# Mutating a nanobody against a DUF4365 domain-containing protein

The target is a DUF4365 domain-containing protein from Pseudonocardiaceae, possibly a single domain of it.

Target sequence: MTLDRRQHQGLFGEVFVRALAVAAGLTVAKTDPDVTGDDFLFGYPGQLAGTYFPRIEVQVKSWSRPNNGSPFWRYPMKVEHYNNLVYRTLIPRFLILVIVPENADQYVIGTHGHLRLQHAAYWASFTGRPEIDPRRRSTVTAEVPRTNLLTAGKLVELFEDSPPGEVLF

Starting nanobody, numbered sequentially along the chain: QVKLEESGGGLVQAGGSLRLSCAASGSISSIVLMGWFRQAPGKEREFVADIELESGRTYYADSVKGRFTIYRDNYKNTVYLQMNSLKPEDTAVYYCNALDFDEKEYYWGQGTQVTVSS

Structure prediction before any mutation:
Amino acid sequence: MTLDRRQHQGLFGEVFVRALAVAAGLTVAKTDPDVTGDDFLFGYPGQLAGTYFPRIEVQVKSWSRPNNGSPFWRYPMKVEHYNNLVYRTLIPRFLILVIVPENADQYVIGTHGHLRLQHAAYWASFTGRPEIDPRRRSTVTAEVPRTNLLTAGKLVELFEDSPPGEVLF
Amino acid sequence: QVKLEESGGGLVQAGGSLRLSCAASGSISSIVLMGWFRQAPGKEREFVADIELESGRTYYADSVKGRFTIYRDNYKNTVYLQMNSLKPEDTAVYYCNALDFDEKEYYWGQGTQVTVSS
Repeated sequence: MTLDRRQHQGLFGEVFVRALAVAAGLTVAKTDPDVTGDDFLFGYPGQLAGTYFPRIEVQVKSWSRPNNGSPFWRYPMKVEHYNNLVYRTLIPRFLILVIVPENADQYVIGTHGHLRLQHAAYWASFTGRPEIDPRRRSTVTAEVPRTNLLTAGKLVELFEDSPPGEVLF
Repeated sequence: QVKLEESGGGLVQAGGSLRLSCAASGSISSIVLMGWFRQAPGKEREFVADIELESGRTYYADSVKGRFTIYRDNYKNTVYLQMNSLKPEDTAVYYCNALDFDEKEYYWGQGTQVTVSS
């Protein structure tokens, strides 16, 4: 096997989130030319809350060694990447954090009755929060609530709770 | 590698105070968050408080808000936990931890015992 650990982990996190999106009946597109899987564009094929075929954009991060006792997942990111999540955009944006096993042999556990993808995904919105000046800080710990479990059902709910942005570019 | 050394634990009467210290050493330039967890006998380890080293932003568990204060030194390699109005239920081993940005990994100290007598 020639994938390095971080590439392997990132790819599995993307598969995890894609599985949720497909189970929710969403259309799935990836940003080109970025093939590392940082972003998905999900579409709801139909009418939802007065909008036909609404879209959301998600950034997917995977993490194998989070602190399990905190009320938040404290995901460290570059300030520039965090700021991309705080801006109001025409298509709402979310951070999805996939908590994965350290050992890739444990990413998927199969039985005759089911296939289990491990362990769970969580979501957060930072839209409208203050931008952080990258000249003053280089990193931030982004807070993803442990209660924000991402299920197929919750993924659809993100479309209803996040109307299109008002900023025009 | 990062090493974390806790100190300041001990025996104290209910209502008393203690200050815990955690000194980080080694390859500490990428440490972005330091904090405290505790574990009482027979219970799960629980979050107490943490601090972002660069910003000074803090969070506290509800059970310790108003009684405990976390802060860092000027060089950002040592964090302190000031524990006031201690209760018997605060009795636990207190562990320091630190989050490394580059490795996306937590390092843990060996723990220091805090015992609050009634």

Every structure and every effect on binding described here was predicted by computer, and none was measured.

## 1. Ser55Gly

Ser55Gly improved predicted binding and became the best design so far. This CDR2 position only grazed the target's Arg137, before and after. Next door, however, the binder's Glu54 gained hydrogen bonds involving its own backbone with Arg137 and the backbone of the target's Ser138. Glycine's flexibility may have let the loop settle more closely.

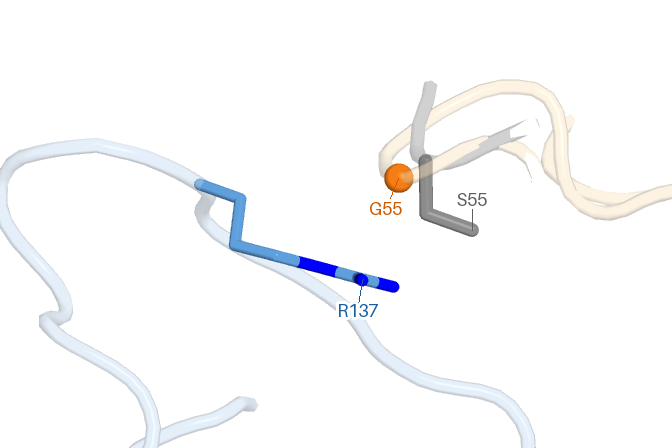
Ser55Gly beside Arg137, with the old side chain in gray, the new one in orange and target residues in blue. Dashes in these pictures mark polar contacts in a single prediction; a bond that most other predictions lack is treated as absent in the text.

## 2. Tyr106Phe

Against the best design so far, the predicted outcome for Tyr106Phe was a wash. Both rings packed against the target's Trp63, Pro66 and Asn67, suggesting that the hydroxyl added little at this CDR3 position. Tyrosine stayed.

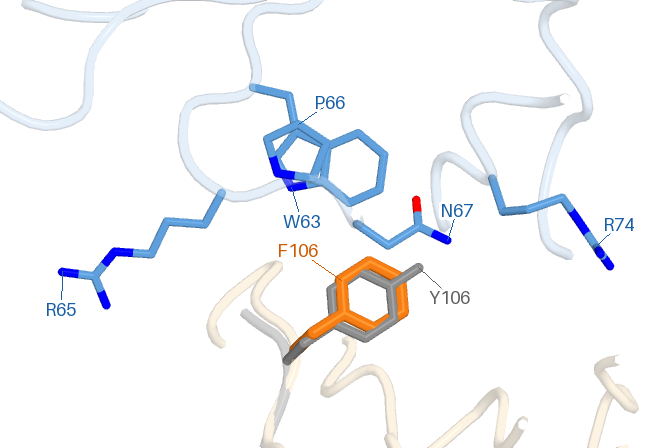
Tyr106Phe with the target's Trp63, Pro66 and Asn67.

## 3. Phe101His and Tyr106Asn

With Phe101His and Tyr106Asn, the binder's modelled hold loosened. In CDR3, Phe101 had lain against the target's Pro76, Met77, Lys78 and Thr139, and histidine kept only the last two. Asn106 left the target's Trp63, Pro66 and Asn67 for Arg65, and the pose shifted. Smaller, more polar side chains probably covered these surfaces less well, though neither mutation could be blamed alone.

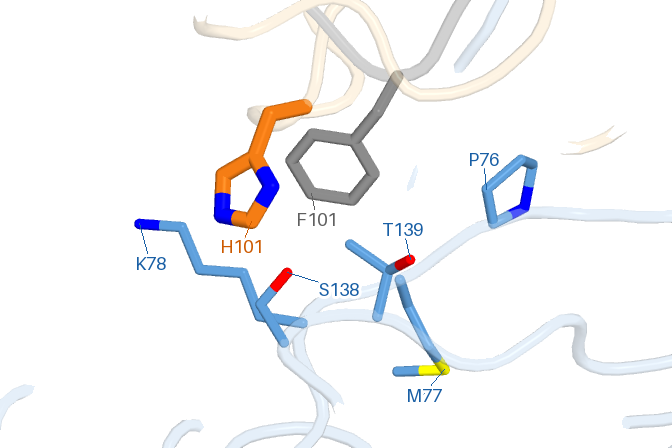
Phe101His with the target's Pro76, Met77, Lys78 and Thr139.

## 4. Leu33Glu

Leu33Glu sent predicted binding sharply downward. The CDR1 leucine had packed against the target's Arg74 and Thr141. Glutamate formed salt bridges with Arg65 and Arg74, but the pose shifted, and the binder's Val32, Phe37 and Phe47 lost their respective contacts with the target's Thr139, Asn67 and Pro71. The new charge pairs apparently could not make up for the lost packing.

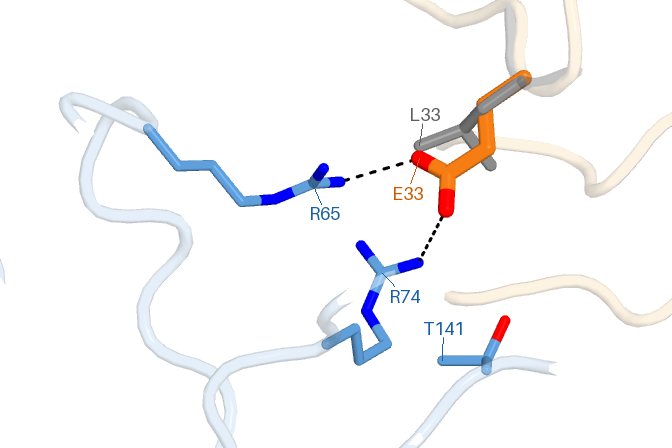
Leu33Glu with the target's Arg65, Arg74 and Thr141, the old binder overlaid on the new pose.

## 5. Leu33Gln

Leu33Gln impaired predicted binding. Glutamine gave up leucine's packing and merely brushed the target's Arg65 and Arg74, while the binder's Glu52 lost its hydrogen bond to the backbone of the target's Thr141. Since both a charged and a neutral polar replacement fared worse, position 33 seemed to prefer a hydrophobic side chain.

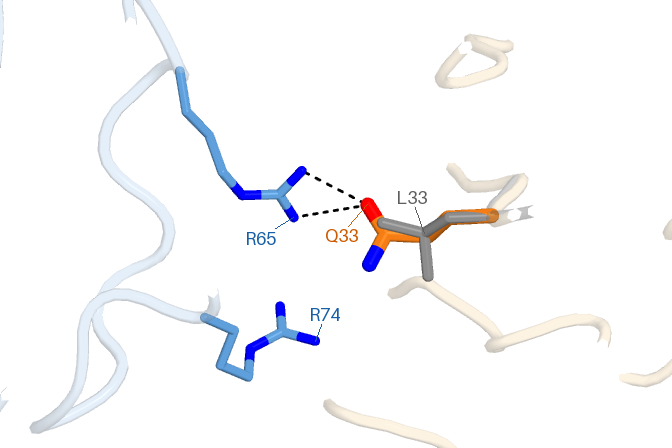
Leu33Gln with the target's Arg65 and Arg74, the old binder overlaid on the new pose.

## 6. Glu54Ile

For Glu54Ile, the computed result was a large loss. Isoleucine kept this CDR2 position's contacts with the target's Arg137 but none of the hydrogen bonds to Ser138 and Thr139. The binder's Val32 and Asp102 also lost contacts. A branched, hydrophobic side chain may have been a poor match for this polar stretch of the target.

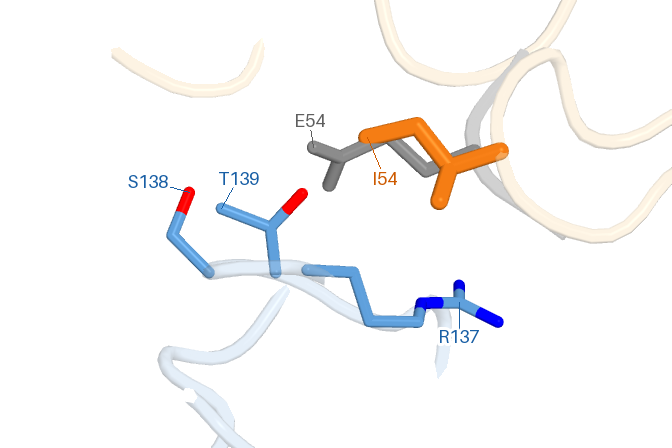
Glu54Ile with the target's Arg137, Ser138 and Thr139.

## 7. Ile28Thr and Asp102Glu

With Ile28Thr and Asp102Glu, the predicted grip was essentially unchanged. Position 28 in CDR1 had no stable target contact in either form. Position 102 in CDR3 hydrogen-bonded to the target's Arg6 through its backbone, which a longer side chain could preserve. Neither mutation was kept.

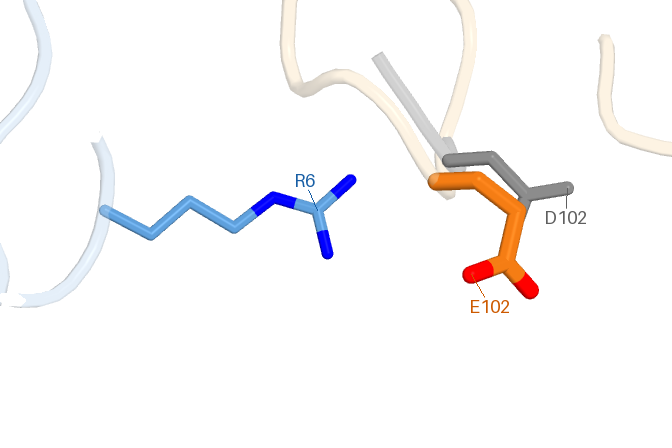
Asp102Glu beside the target's Arg6.

## 8. Val32Ser and Glu103Trp

Val32Ser with Glu103Trp drove predicted binding far down. Val32 in CDR1 had packed against the target's Thr139, while Glu103 in CDR3 had hardly reached Arg6. The mutant could not be placed reliably on the target, leaving no new contacts to interpret. Losing valine's packing, adding tryptophan's bulk or both might have been responsible.

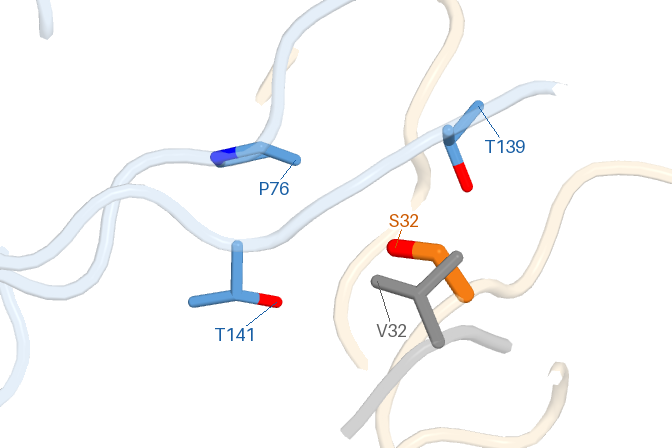
Val32Ser with the target's Pro76, Thr139 and Thr141.

## 9. Tyr59Ile and Glu105Ala

Tyr59Ile and Glu105Ala together strengthened predicted binding, and both were carried forward. In CDR2, Tyr59 had rested on the target's Pro71 and Phe72, whereas isoleucine packed against Arg74 and Glu143. In CDR3, Ala105 still touched the target's Arg65 but could not form glutamate's salt bridge, which the binder's Glu103 took over. Repacking at 59 or fewer crowded acids in CDR3 may have helped, but neither mutation was tried alone.

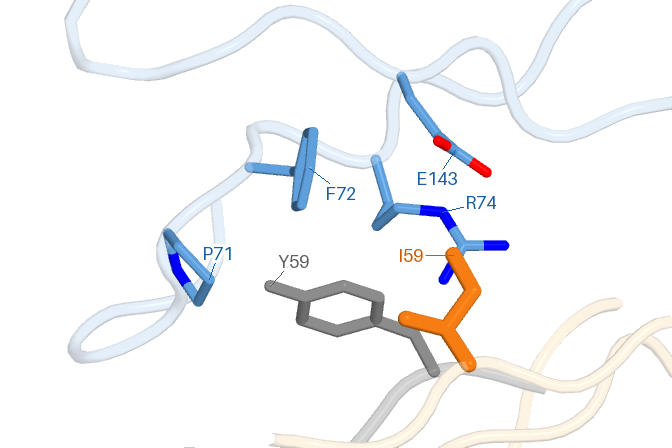
Tyr59Ile with the target's Pro71, Phe72, Arg74 and Glu143.

## 10. Glu103Lys

Compared with the best design so far, Glu103Lys came out even in the prediction. Reversing the charge removed the salt bridge to the target's Arg65 but left the backbone hydrogen bond to that residue. The bridge seemed to be worth little, as is common for charge pairs exposed to water.

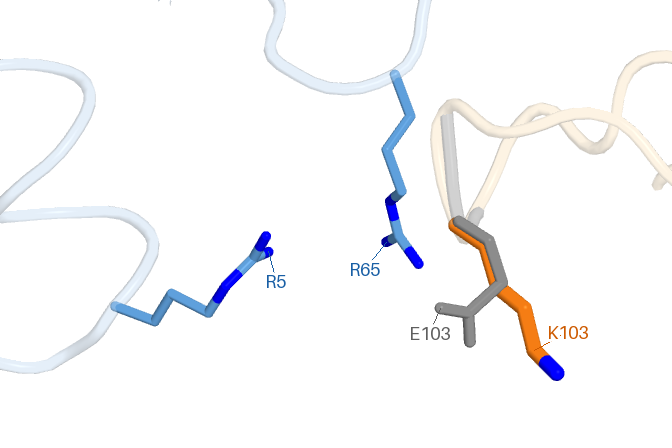
Glu103Lys with the target's Arg5 and Arg65.

## 11. Glu103Leu

With Glu103Leu, the modelled hold stayed about the same. Leucine also dropped the salt bridge and kept the backbone hydrogen bond to the target's Arg65. Its hydrophobic side chain found no new packing.

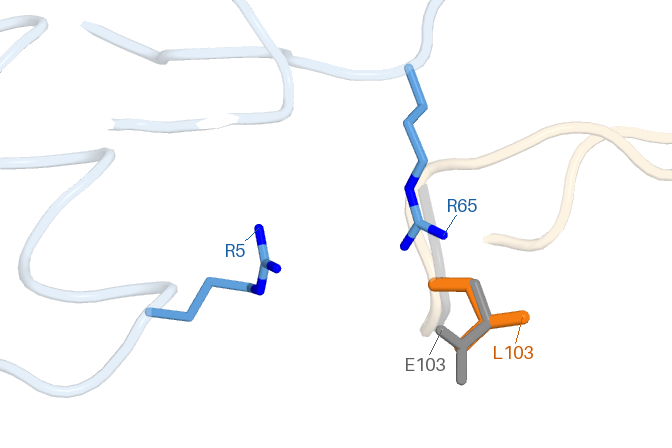
Glu103Leu with the target's Arg5 and Arg65.

## 12. Glu103Asp

Glu103Asp moved predicted binding in neither direction. The shorter acid made no lasting target contact, so even the backbone hydrogen bond to Arg65 appeared dispensable. Position 103 had tolerated positive, hydrophobic and negative side chains, and glutamate remained.

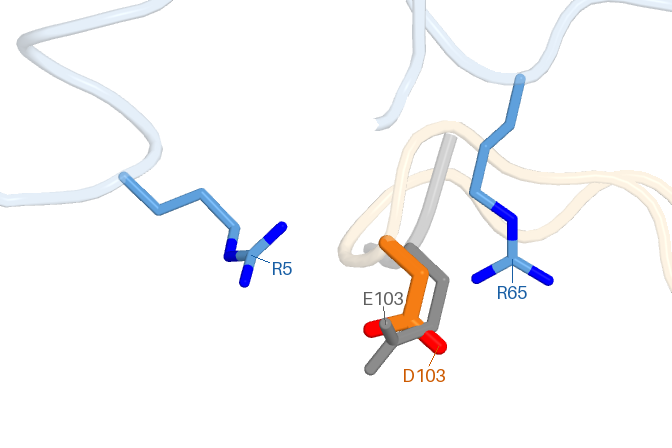
Glu103Asp with the target's Arg5 and Arg65.

## 13. Lys104Val

Lys104Val weakened predicted binding. This CDR3 lysine had packed against the target's Tyr75 and Pro76 and made a backbone hydrogen bond to Trp63. Valine kept all of that and added packing on Trp63, so the contacts did not explain the loss. A short side chain that branches near the backbone may have fitted less comfortably.

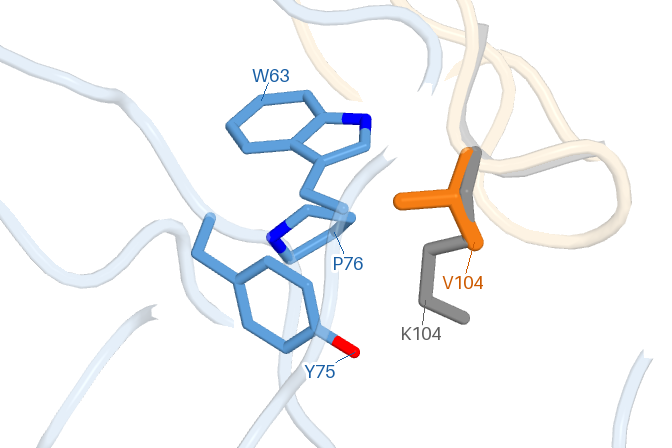
Lys104Val with the target's Trp63, Tyr75 and Pro76.

## 14. Glu52Trp and Phe101Tyr

The predicted outcome for Glu52Trp with Phe101Tyr was a heavy loss. In CDR2, Glu52 had formed a salt bridge with the target's Arg137 and hydrogen bonds with Thr141, while Phe101 had covered Pro76, Met77, Lys78 and Thr139. No trustworthy pose emerged for the mutant. Tryptophan in place of a well-connected acid was the more drastic change, but tyrosine's added hydroxyl could not be ruled out.

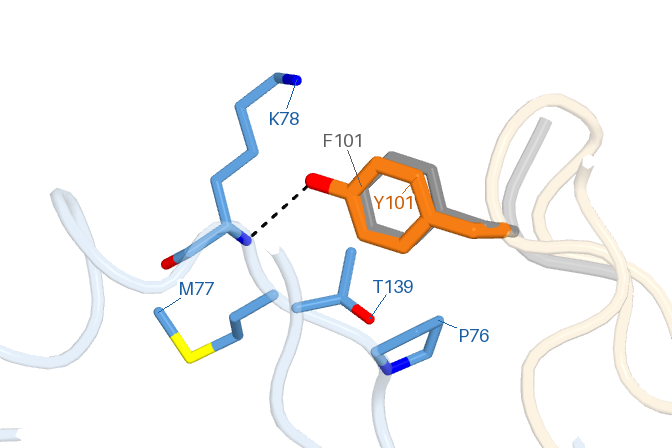
Phe101Tyr with the target's Pro76, Met77, Lys78 and Thr139.

## 15. Lys104Met

With Lys104Met, the binder's predicted hold tightened, making this the best design so far. Methionine kept lysine's contacts and added packing on the target's Trp63, as did the binder's Leu99. The binder's Glu103 lost its salt bridge to Arg65.

Valine had touched the same target residues and fared worse, so hydrophobicity alone was not the explanation. Methionine probably suited this aromatic patch because it kept lysine's long, unbranched shape while shedding the charge.

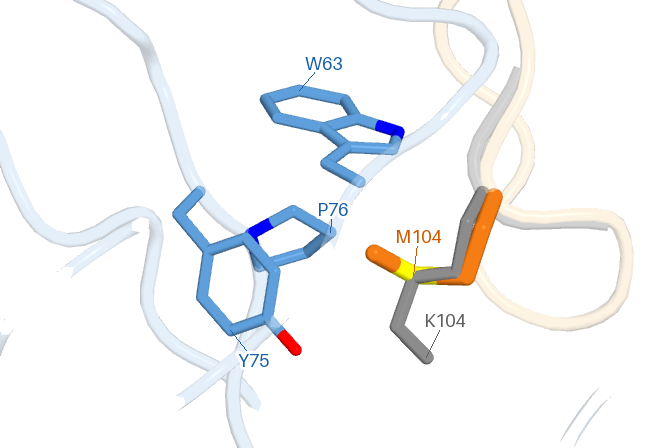
Lys104Met with the target's Trp63, Tyr75 and Pro76.

## 16. Glu54Ser

Glu54Ser left predicted binding level. Serine traded glutamate's packing on the target's Arg137 and hydrogen bonds to Ser138 and Thr139 for a hydrogen bond to Arg137. This suggested that the earlier isoleucine had been penalized for its shape or hydrophobicity more than for the missing bonds.

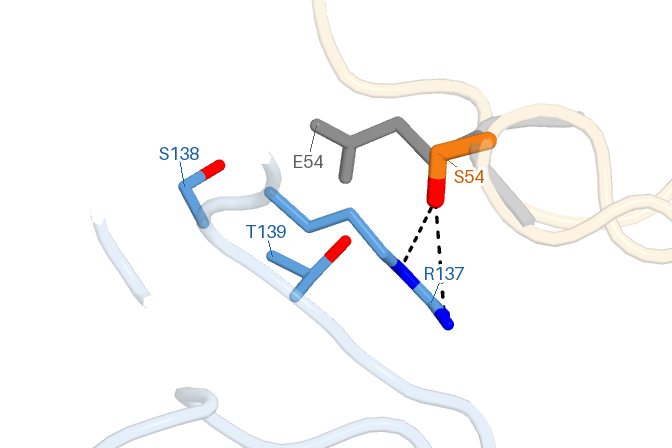
Glu54Ser with the target's Arg137, Ser138 and Thr139.

## 17. Glu54Asp

Glu54Asp made no real difference to predicted binding. Aspartate packed against the target's Arg137 without bonding to Ser138 or Thr139, and the binder's Val32 lost contact with Thr139. Polarity seemed to matter more at position 54 than any particular hydrogen bond. Glutamate was retained.

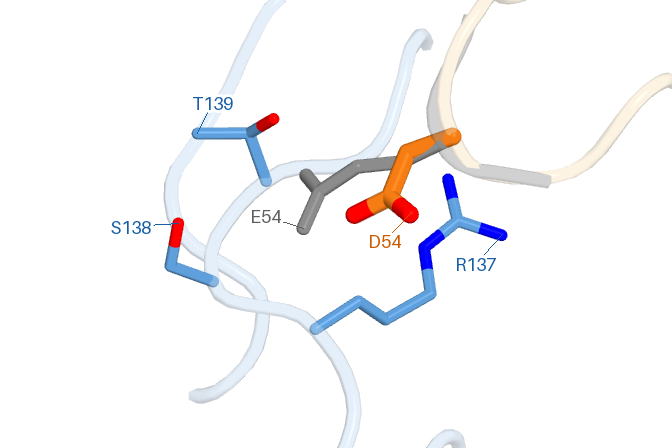
Glu54Asp with the target's Arg137, Ser138 and Thr139.

## The final design

The best design overall was mutant 15, which carried Ser55Gly, Tyr59Ile, Lys104Met and Glu105Ala. Its predicted binding was far better than that of the starting nanobody, and its interface was modelled with confidence.

Final sequence: QVKLEESGGGLVQAGGSLRLSCAASGSISSIVLMGWFRQAPGKEREFVADIELEGGRTIYADSVKGRFTIYRDNYKNTVYLQMNSLKPEDTAVYYCNALDFDEMAYYWGQGTQVTVSS

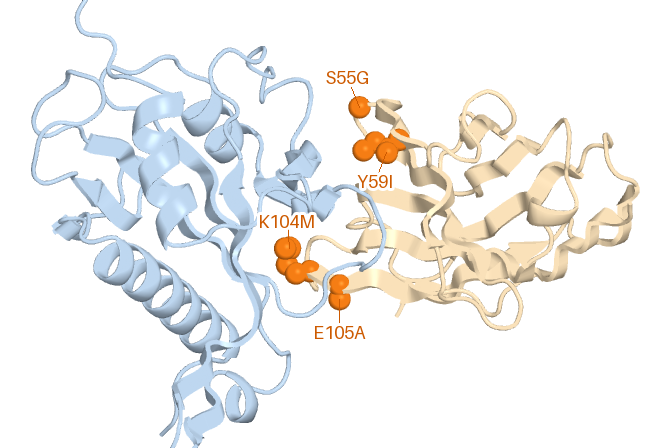
The final complex, with the target in pale blue, the binder in pale orange and the side chains that differ from the start as orange spheres.

## What this target wants from a binder

The predictions favored hydrophobic CDR3 side chains over the target's Trp63 and its Tyr75 to Lys78 strand. That meant long, unbranched methionine at binder position 104 and either tyrosine or phenylalanine at 106, alongside the original Leu99 and Phe101. In CDR1, they favored keeping Leu33 against the target's Arg74. The binder's framework residues Phe37, Phe47 and Trp108, never mutated, covered the target's Asn67 to Pro71 loop.

Around the target's Arg137 to Glu143, the favored CDR2 was mostly polar, with glutamate, aspartate or serine at 54 and glycine at 55. The binder's Asp50, Glu52 and Arg57 paired with the target's Arg74, Arg137 and Glu143, respectively, though none was tested alone. Ile59 and Ala105 were favored as a pair, while position 103 accepted varied chemistry.

The predictions argued against polar residues at binder position 33, isoleucine at 54 and valine at 104. They also counselled caution with Val32, Glu52 and Phe101, each changed only in a double mutant that fared worse. On this arginine-rich surface, an extra salt bridge was no guarantee of better predicted binding, and side-chain shape and packing often appeared to count for more.